Student: I'm starting from an antibody Fv designed against an NfeD-like C-terminal domain-containing protein from Actinomycetes.

The target sequence is: MVGRVGELIHPTRGQDGPGEVRVKVRGGTEIFLAWSEQPLRPGTSVLIVGSRGARAVDVVPWSDLPDPR

The starting design is: VH: EVQLLESGGGLVQPGGSLRLSCAASGFTSDDPGSSWVRQAPGKGLEWVSSILEDADDIYYADSVKGRFTISRDNSKNTLYLQMNSLRAEDTAVYYCARPDDEDGDDLLGLVVWGQGTTVTVSS VL: QAVLTQPASLSASPGASASLTCTLRSGISVRRSQIYWYQQKPGSPPQYLLRYYTDSSKQQGSGVPSRFSGSKDASANAGILLISGLQSEDEADYYCMIPHNKSAVFGGGTKLTVL

Predicted starting complex, target first:
């Protein structure tokens, strides 16, 4: 899972709670709980940098700036 | 044993075109991300382009945008790089690289590398 | 400003340790960066060594000896490749790479000489 890119579909709240990331895997999509150091908005492109197990991952912004929508 | 083999390099004049191929063998996954990385003579590594899962996620280095096109034929396990409007600064060894099968989820992991194919752009 | 800066060269004695740095540009936090390391010998393609995000999220490349390890120096905003017990075959060019801004960005490389 590490090194995959995804898109947040629900916001992360930093230490206050996870969001959700949609990731493409093997011709489909999967949704994981996503934790980040700082809150991130839905629609943000993210890189997976770690796994917490139980379908939860650590993410960072794939860009330094929020994706324009 | 997993292997990547680049081909299609050669000598071409400025403004010309080449198509590079990267044939993958021995992998159990048919759909990992794949990348092109180049190295000019005596210089460091420069990422060129990546195609992630489903070909909707394609990225290019600014130096090649509009001139190079990455593509993939999963039925042939082959990655392509179409290079148009070639310039002298495109002269390099071109490598393809991809995740290992055990790290098949690591799309930007440049774990398995080919031997490279040489492109020379000279008048 | 380059995204990643590596010293051009480094020398160390056989049996000693070498600490190769990969410094990120101001505004890019090493703490939030996944750092990949590669070795390249003359005439050969690059070889993947390892990646490092944290001690709990890291990976050693297949067949890469445990004397190669990754870490970070947050105060210097740098990734570190530590090579202990240096051997003559460790003489090579070493590159760091980070996924950054929808790109894969390489450092300029460090030539390690084992004297």
């Amino acid at each position: 899972m590490v090194g995959r890119v995804g898109e947040l579909i629900h916001p992360t709240r930093g230490q206050d709670g996870p969001g959700e990331v949609r990731v493409k895997v093997r011709g489909g999509t999967e949704i994981f709980l996503a934790w980040s150091e700082q809150p991130l908005r839905p629609g943000t492109s993210v890189l997976i940098v770690g796994s917490r197990g139980a379908r939860a991952v650590d993410v960072v912004p794939w860009s330094d700036l929020p994706d324009p929508r | 044993e997993v292997q990547l083999l680049e081909s299609g390099g050669g000598l071409v004049q400025p403004g010309g075109s080449l198509r590079l191929s990267c044939a993958a063998s021995g992998f159990t996954s048919d759909d990992p991300g794949s990348s092109w990385v180049r190295q000019a003579p005596g210089k460091g590594l420069e990422w060129v382009s990546s195609i992630l899962e489903d070909a909707d996620d394609i990225y290019y280095a600014d130096s090649v945008k509009g001139r190079f096109t990455i593509s993939r034929d999963n039925s042939k396990n082959t990655l392509y790089l179409q290079m148009n409007s070639l310039r002298a600064e495109d002269t390099a060894v071109y490598y393809c690289a991809r995740p290992d099968d055990e790290d098949g989820d690591d799309l930007l992991g440049l774990v398995v590398w080919g031997q490279g194919t040489t492109v020379t752009v000279s008048s | 400003q380059a995204v990643l800066t590596q010293p051009a060269s480094l020398s160390a004695s056989p049996g000693a340790s070498a600490s190769l740095t990969c410094t990120l540009r101001s505004g890019i936090s090493v703490r939030r960066s996944q750092i990949y390391w590669y070795q390249q010998k003359p005439g050969s393609p690059p070889q993947y060594l390892l990646r490092y995000y944290t001690d709990s999220s890291k990976q050693q490349g297949s067949g890469v000896p445990s004397r190669f390890s990754g870490s970070k120096d947050a105060s210097a905003n740098a990734g570190i490749l530590l090579i202990s017990g240096l051997q003559s075959e460790d003489e090579a060019d070493y590159y760091c790479m980070i996924p950054h801004n929808k790109s894969a960005v390489f450092g300029g490389g460090t030539k390690l000489t084992v004297l």

How does it sit on the target?

Tutor: Every structure and binding effect here comes from computation, not measurement. Binder residues carry HC or LC for heavy or light chain, numbered sequentially along each; unprefixed residues are the target's.

HC E53 and HC D105 form salt bridges with target R4, and LC R31 forms one with E37. HC L108, LC P99 and LC K102 gather around W62, with LC P99 also touching L47. LC Y53 rests on V49, while LC S57 hydrogen-bonds to that valine's backbone. This design is our first incumbent, the best so far, against which a mutant is judged.

Student: Does the mutant with HC D31I, LC R31S and LC S57N retain, exceed or fall short of the incumbent's binding?

Tutor: It is predicted to fall short. HC D31 has no steady contact, but serine cannot replace the salt bridge from LC R31 to E37, and asparagine may be too long to copy the bond from LC S57 to V49. The mutant has no reliable pose, so these are inferences.

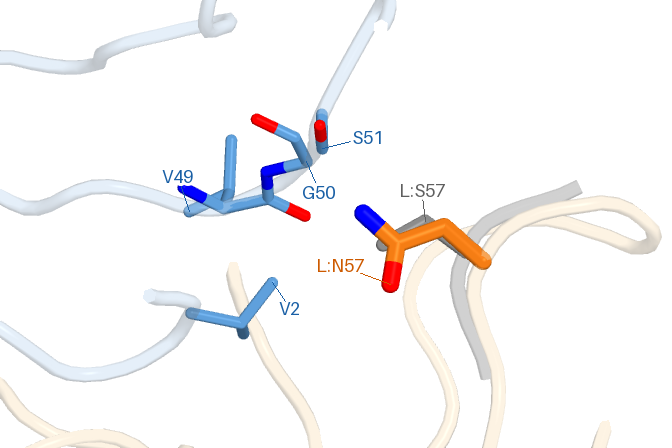
LC S57N is overlaid on the incumbent's pose near V49 and G50, with the old side chain gray, the new one orange and target residues blue. These views use one predicted model apiece and draw its polar contacts as dashes; some don't hold up in repeat predictions, and the text doesn't count them.

Student: Does LC Y53F with LC K102V lose or gain affinity?

Tutor: It loses a great deal of predicted affinity, and its placement is uncertain. LC K102 lies against W62, shares a backbone hydrogen bond with it and pairs with D67. Valine has neither lysine's reach nor its charge, which may matter, though the hydroxyl removed from LC Y53 could also contribute.

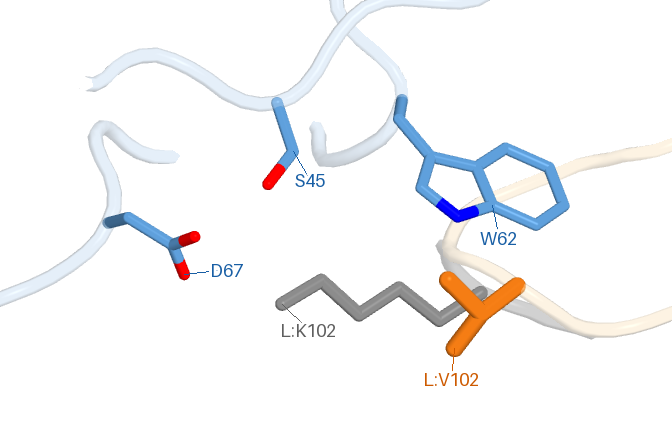
LC K102V is laid onto the incumbent's pose beside target S45, W62 and D67.

Student: Will the target be bound less tightly after LC Q34W and LC H100T?

Tutor: Yes, far less tightly, by prediction. LC Q34 only grazes V2, I48 and V49, and LC H100 only brushes W62 and D64, so lost contacts explain little. Tryptophan may be too bulky here, but there is no trustworthy pose to confirm that.

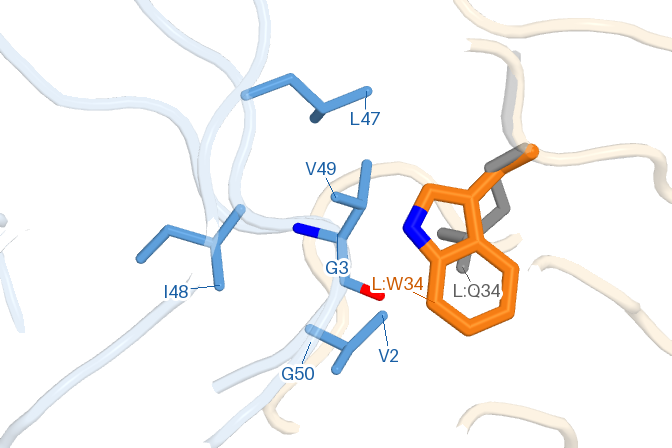
LC Q34W is superimposed on the incumbent's pose near target V2, I48 and V49.

Student: Should I prioritize HC D57K with HC D105F?

Tutor: No, deprioritize it; predicted binding falls. HC D105 pairs with R4, and HC D57 lies at the edge of K24. The new arrangement is unresolved, but removing one negative charge and reversing another probably suits this basic patch poorly.

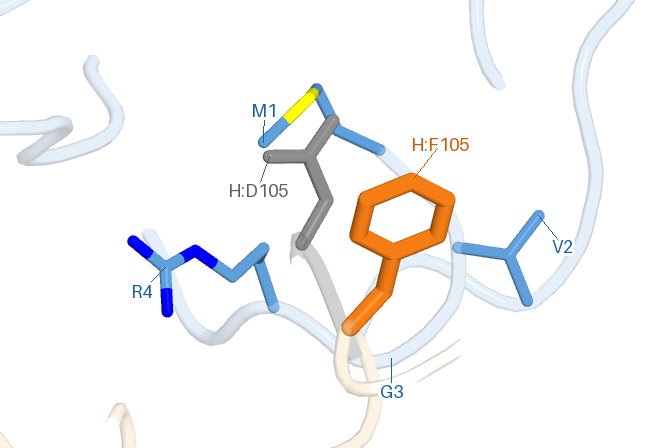
HC D105F is shown with target M1, V2, G3 and R4.

Student: HC G104D with HC L108F: good idea or bad idea for binding?

Tutor: Good idea; predicted affinity rises. Both sit in CDR-H3. HC G104 offers a backbone hydrogen bond to R4, whereas the aspartate forms a salt bridge with R26. HC 108 touches W62 before and after, but phenylalanine offers the tryptophan a broader, aromatic surface. Either replacement could account for the gain, and both enter the new incumbent.

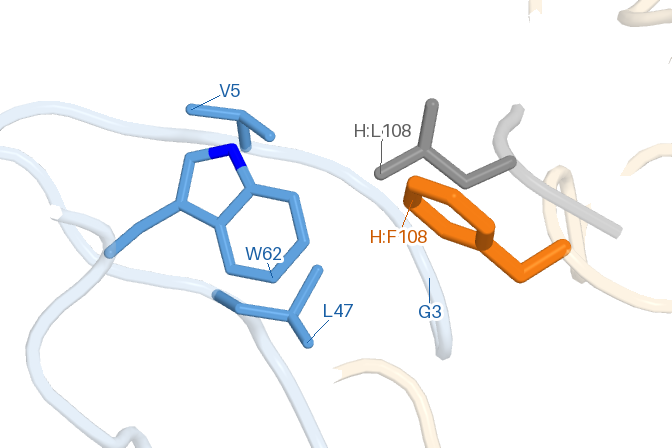
HC L108F is shown among target G3, V5, L47 and W62.

Student: What is the effect of LC Q34I with LC P99H?

Tutor: Negative, and strongly so in the prediction. In this incumbent, LC Q34 hydrogen-bonds to the V49 backbone, and LC P99 nestles against L47 and W62. Isoleucine's side chain cannot make that bond, and polar histidine may fit the hydrophobic patch badly. No dependable pose emerges to show which matters.

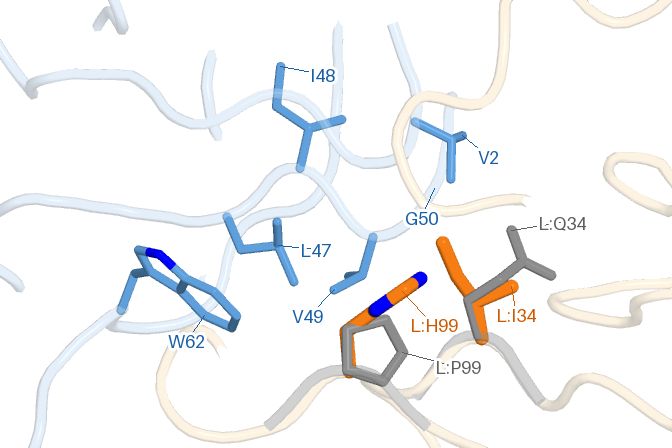
LC Q34I and LC P99H are overlaid on the incumbent's pose near target L47, V49 and W62.

Student: Does combining HC D104R, LC Y53F and LC P99T match, exceed or fall short of the incumbent?

Tutor: Its computed binding falls short. At HC 104, the salt bridge to R26 gives way to two neighbouring positive charges, which presumably repel. LC F53 keeps V49 but lacks the tyrosine's hydrogen bond to D58, and LC T99 keeps W62 but loses L47. The pose also shifts, so the cost cannot be pinned on one replacement.

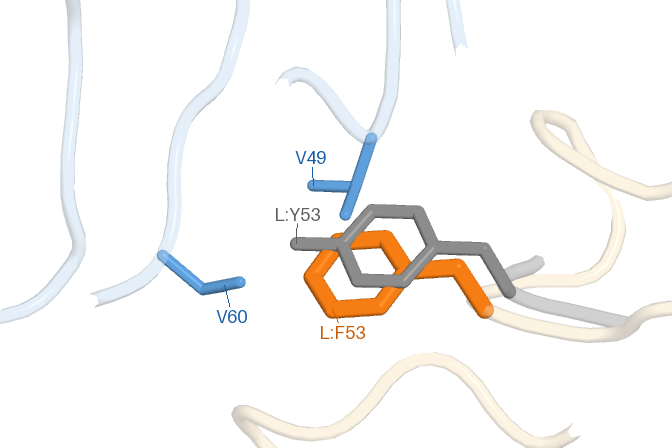
LC Y53F appears beside target V49 and V60, with the old binder laid onto the new pose.

Student: Is affinity lost or gained with HC Y59K and LC Y53G?

Tutor: A large loss is predicted. HC Y59 leans on W62 and hydrogen-bonds to it, while LC Y53 covers V49, G50 and D58. The mutant cannot be placed with confidence, but giving up both rings plausibly strips packing from two parts of the interface, especially as glycine has no side chain to compensate.

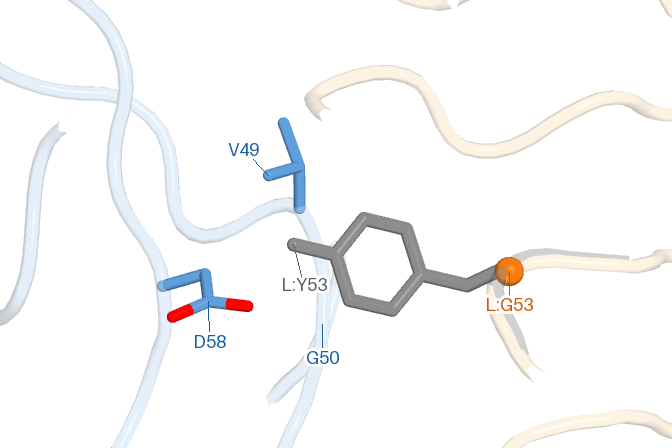
LC Y53G is laid onto the incumbent's pose next to target V49, G50 and D58.

Student: Will the target be held less tightly after HC F108I, LC R32N and LC K102R?

Tutor: Yes, less tightly, as modelled. HC F108 and LC K102 both touch W62, and LC R32 lies against E37 and D58, though also near the positive R52. Reshaping the W62 contacts or removing a charge beside two acids could hurt, but the new geometry is uncertain.

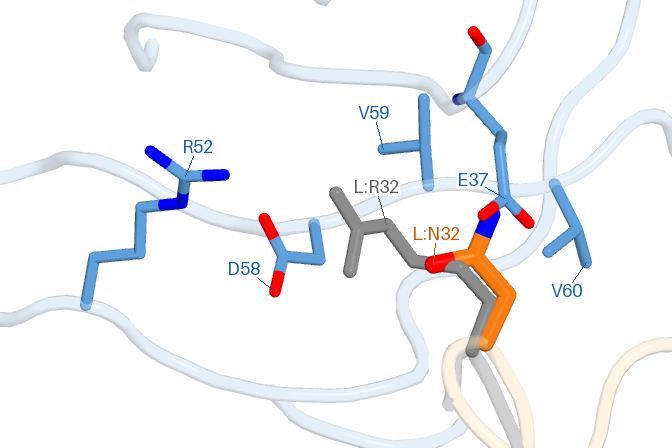
LC R32N is superimposed on the incumbent's pose near target E37, R52 and D58.

Student: Does the mutant with HC D105Y, HC D106S and LC N101S deserve priority?

Tutor: No, binding is expected to fall. HC D106 hardly meets the target, while LC N101 hydrogen-bonds to the L65 backbone. Tyrosine at HC 105 cannot keep the salt bridge to R4, a plausible cost shared with the earlier phenylalanine. Neither mutant isolates that position or yields a convincing pose.

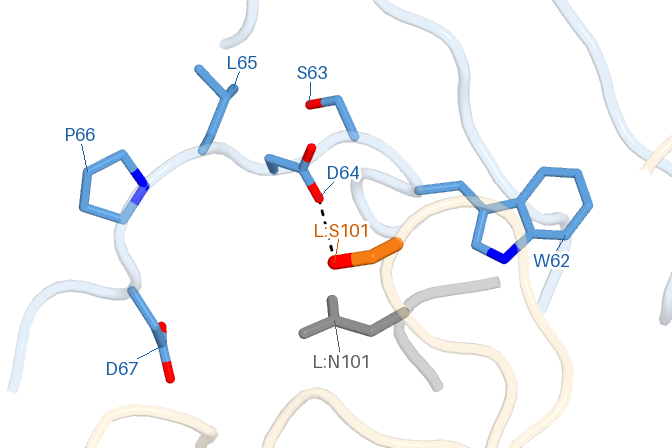
LC N101S is shown along the target stretch from W62 to D67.

Student: Is HC L52Q with LC P99L a good or bad idea?

Tutor: A good one; modelled affinity rises. Leucine at LC 99, in CDR-L3, keeps L47 and W62 and also reaches G3, perhaps filling spare room. HC 52 has no steady contact in either form. Elsewhere, HC D56 gains a salt bridge to K24 and LC R31 one to E37, while several contacts with D67 disappear, so the benefit may be partly indirect. This mutant becomes the incumbent.

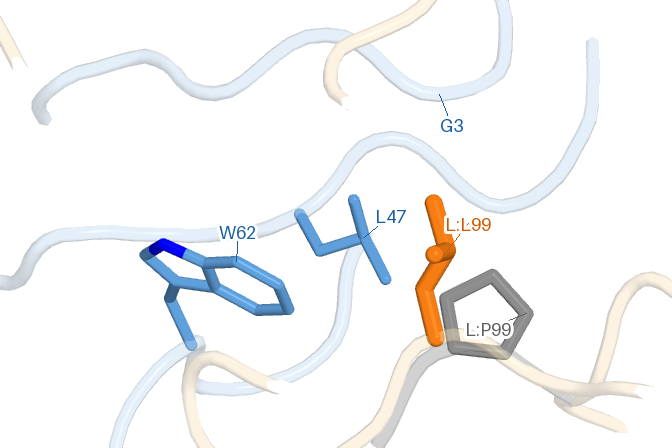
LC P99L is shown against target G3, L47 and W62.

Student: What is the effect of HC F108L, LC R31G and LC Q34L?

Tutor: Negative, by a wide predicted margin. LC G31 forfeits the salt bridge to E37, although LC R32 picks one up. LC L34 touches V2 and L47 but gives up the glutamine's bond to the V49 backbone. HC L108 still meets W62, now without a ring, and HC Y59 loses its hydrogen bond there. Several costs may be adding up.

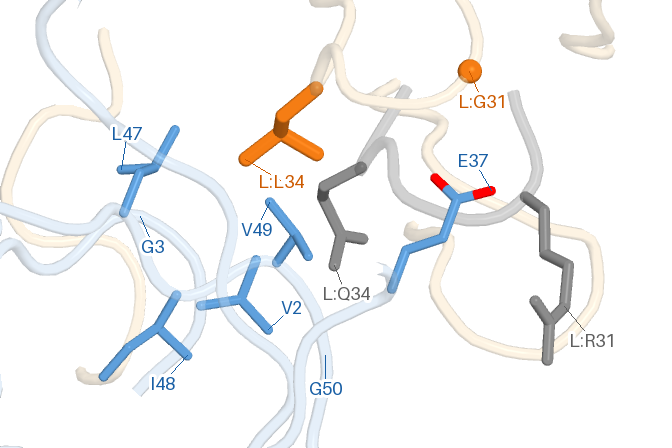
LC Q34L and LC R31G appear with target V2, E37, L47 and V49.

Student: Does HC Q52L with LC Q34L retain the incumbent's binding, exceed it or fall short?

Tutor: It falls short in the prediction. LC Q34 contacts V2 and bonds to the V49 backbone, whereas the leucine only skims both, seemingly surrendering a hydrogen bond for little packing. HC L52 adds just a glancing contact with V5.

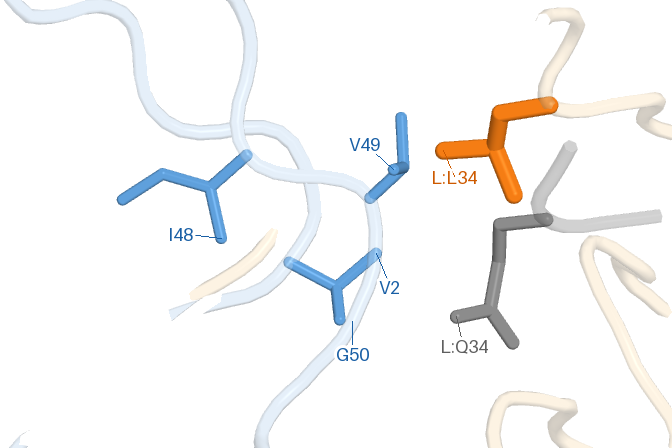
LC Q34L is shown near target V2, I48, V49 and G50.

Student: Do HC D31I and LC N101S together gain or lose affinity?

Tutor: They lose computed affinity. HC 31 has no lasting contact either way. LC N101 rests on D64 and bonds to its backbone, while the shorter serine bonds to the S63 backbone instead. The backbone bond between LC K102 and W62 also goes, as does the salt bridge from HC D56 to K24. A disturbed CDR-L3 is one plausible cause.

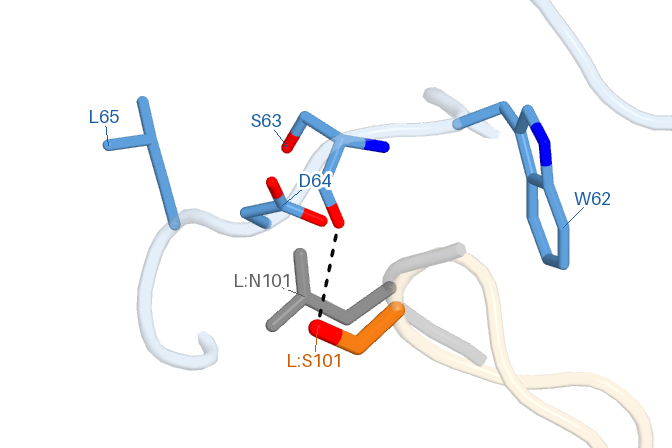
LC N101S is shown beside target W62, S63, D64 and L65.

Student: Will the target be bound less tightly after HC D30G, LC Q34L and LC L99P?

Tutor: No, it is predicted to be bound more tightly. The pose shifts, and LC L34 packs against L47 and V49 in place of the glutamine's V2 contact and hydrogen bond. LC P99 releases G3 but keeps L47 and W62. HC Q52 gains a bond to the V5 backbone, while HC 30 has no steady contact before or after.

Both earlier mutants with LC Q34L have leucine at LC 99, so the compact proline may let LC L34 settle, although their other replacements differ too. All three changes carry forward into the incumbent.

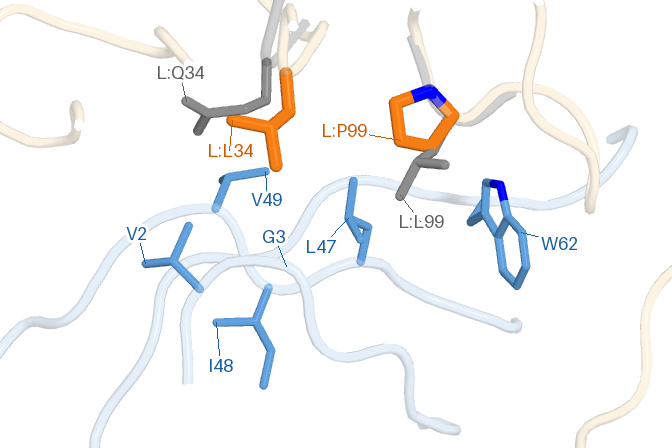
LC Q34L and LC L99P appear near target L47, V49 and W62, with the old binder laid onto the new pose.

Student: Should I prioritize making HC Q52L, HC F108L and LC P99L together?

Tutor: No, predicted binding falls sharply. HC L52 cannot make the glutamine's bond to V5. HC L108 stays on W62, but LC L99 touches only L47. LC L34 also loses V49, and HC D105 loses its salt bridge to R4. This fits the idea that leucines at LC 34 and LC 99 interfere with each other, without proving it.

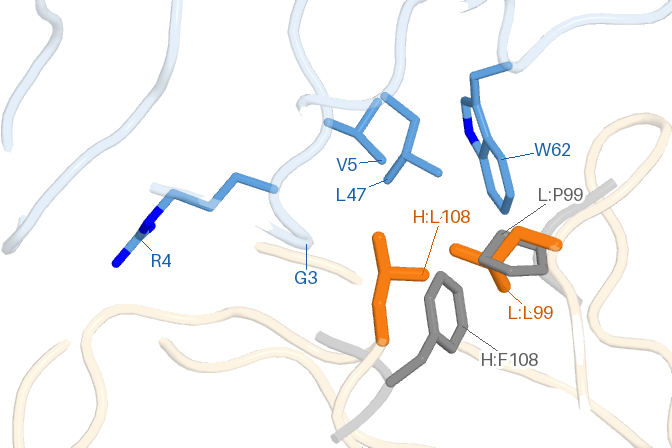
HC F108L and LC P99L are shown with target G3, R4, L47 and W62.

Student: HC Q52L, HC F108I and LC R31G: good idea or bad?

Tutor: Bad idea; modelled binding drops steeply. The hydrogen bond from HC 52 to V5 and the salt bridge from LC 31 to E37 both vanish. HC I108 keeps W62 and even adds a backbone bond with G3, but LC L34 slips off V49 and LC P99 off W62. The local gain apparently cannot offset those losses.

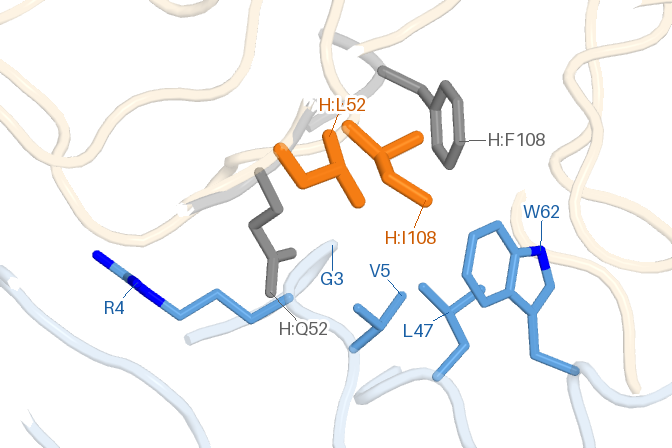
HC F108I and HC Q52L are shown around target G3, V5 and W62.

Student: How do LC L34T and LC K102V affect binding?

Tutor: Negatively, with a large predicted drop. LC T34 trades packing on L47 and V49 for hydrogen bonds to the V49 backbone. LC V102 touches W62 but lacks the lysine's backbone bond to it. The pose shifts, taking HC Q52 off V5 and HC E53 off R4 and K24, which probably outweighs the new bonds.

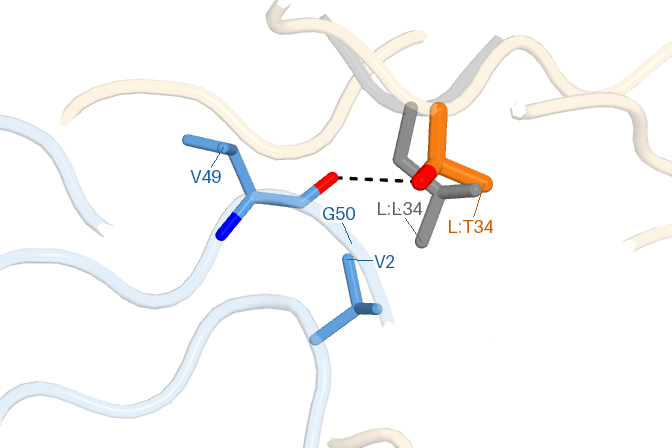
LC L34T appears by target V2, V49 and G50, with the old binder laid onto the new pose.

Student: Which design comes out best overall?

Tutor: The incumbent carrying HC D30G, HC L52Q, HC G104D, HC L108F and LC Q34L relative to the start. It is predicted to bind far better than the starting design, and its interface is modelled with confidence.

Its sequence is: VH: EVQLLESGGGLVQPGGSLRLSCAASGFTSGDPGSSWVRQAPGKGLEWVSSIQEDADDIYYADSVKGRFTISRDNSKNTLYLQMNSLRAEDTAVYYCARPDDEDDDDLFGLVVWGQGTTVTVSS VL: QAVLTQPASLSASPGASASLTCTLRSGISVRRSLIYWYQQKPGSPPQYLLRYYTDSSKQQGSGVPSRFSGSKDASANAGILLISGLQSEDEADYYCMIPHNKSAVFGGGTKLTVL

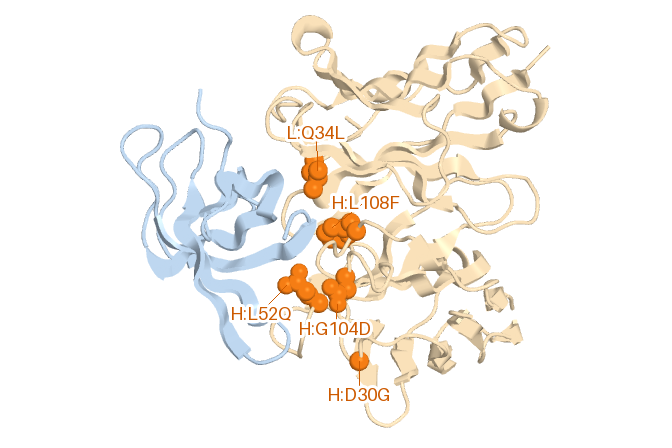
The whole final complex is shown with the target pale blue, the binder pale orange and the side chains that differ from the start as orange spheres.

Student: So what does this target want from a binder?

Tutor: The predictions favor acidic heavy-chain loops facing its basic residues: HC E53 and HC D105 for R4, HC D104 for R26, and HC D54, HC D56 and HC D57 for K24. On the light chain the charges reverse, with LC R31 and LC R32 meeting E37.

They also favor close packing on the hydrophobic surface: aromatic HC F108 and HC Y59 on W62, LC Y53 on V49 and V60, and LC L34 with a compact LC P99 around L47. Hydrogen bonds to the target's backbone complete the fit, from HC Q52 to V5, LC S57 to V49 and the main chain of LC K102 to W62.

They disfavor mutants that remove or reverse those paired charges, strip the aromatic rings, put tryptophan at LC 34, shorten LC N101 or LC K102, or place leucine at both LC 34 and LC 99. Since every mutant combines replacements, each preference is an inference that may depend on its neighbours.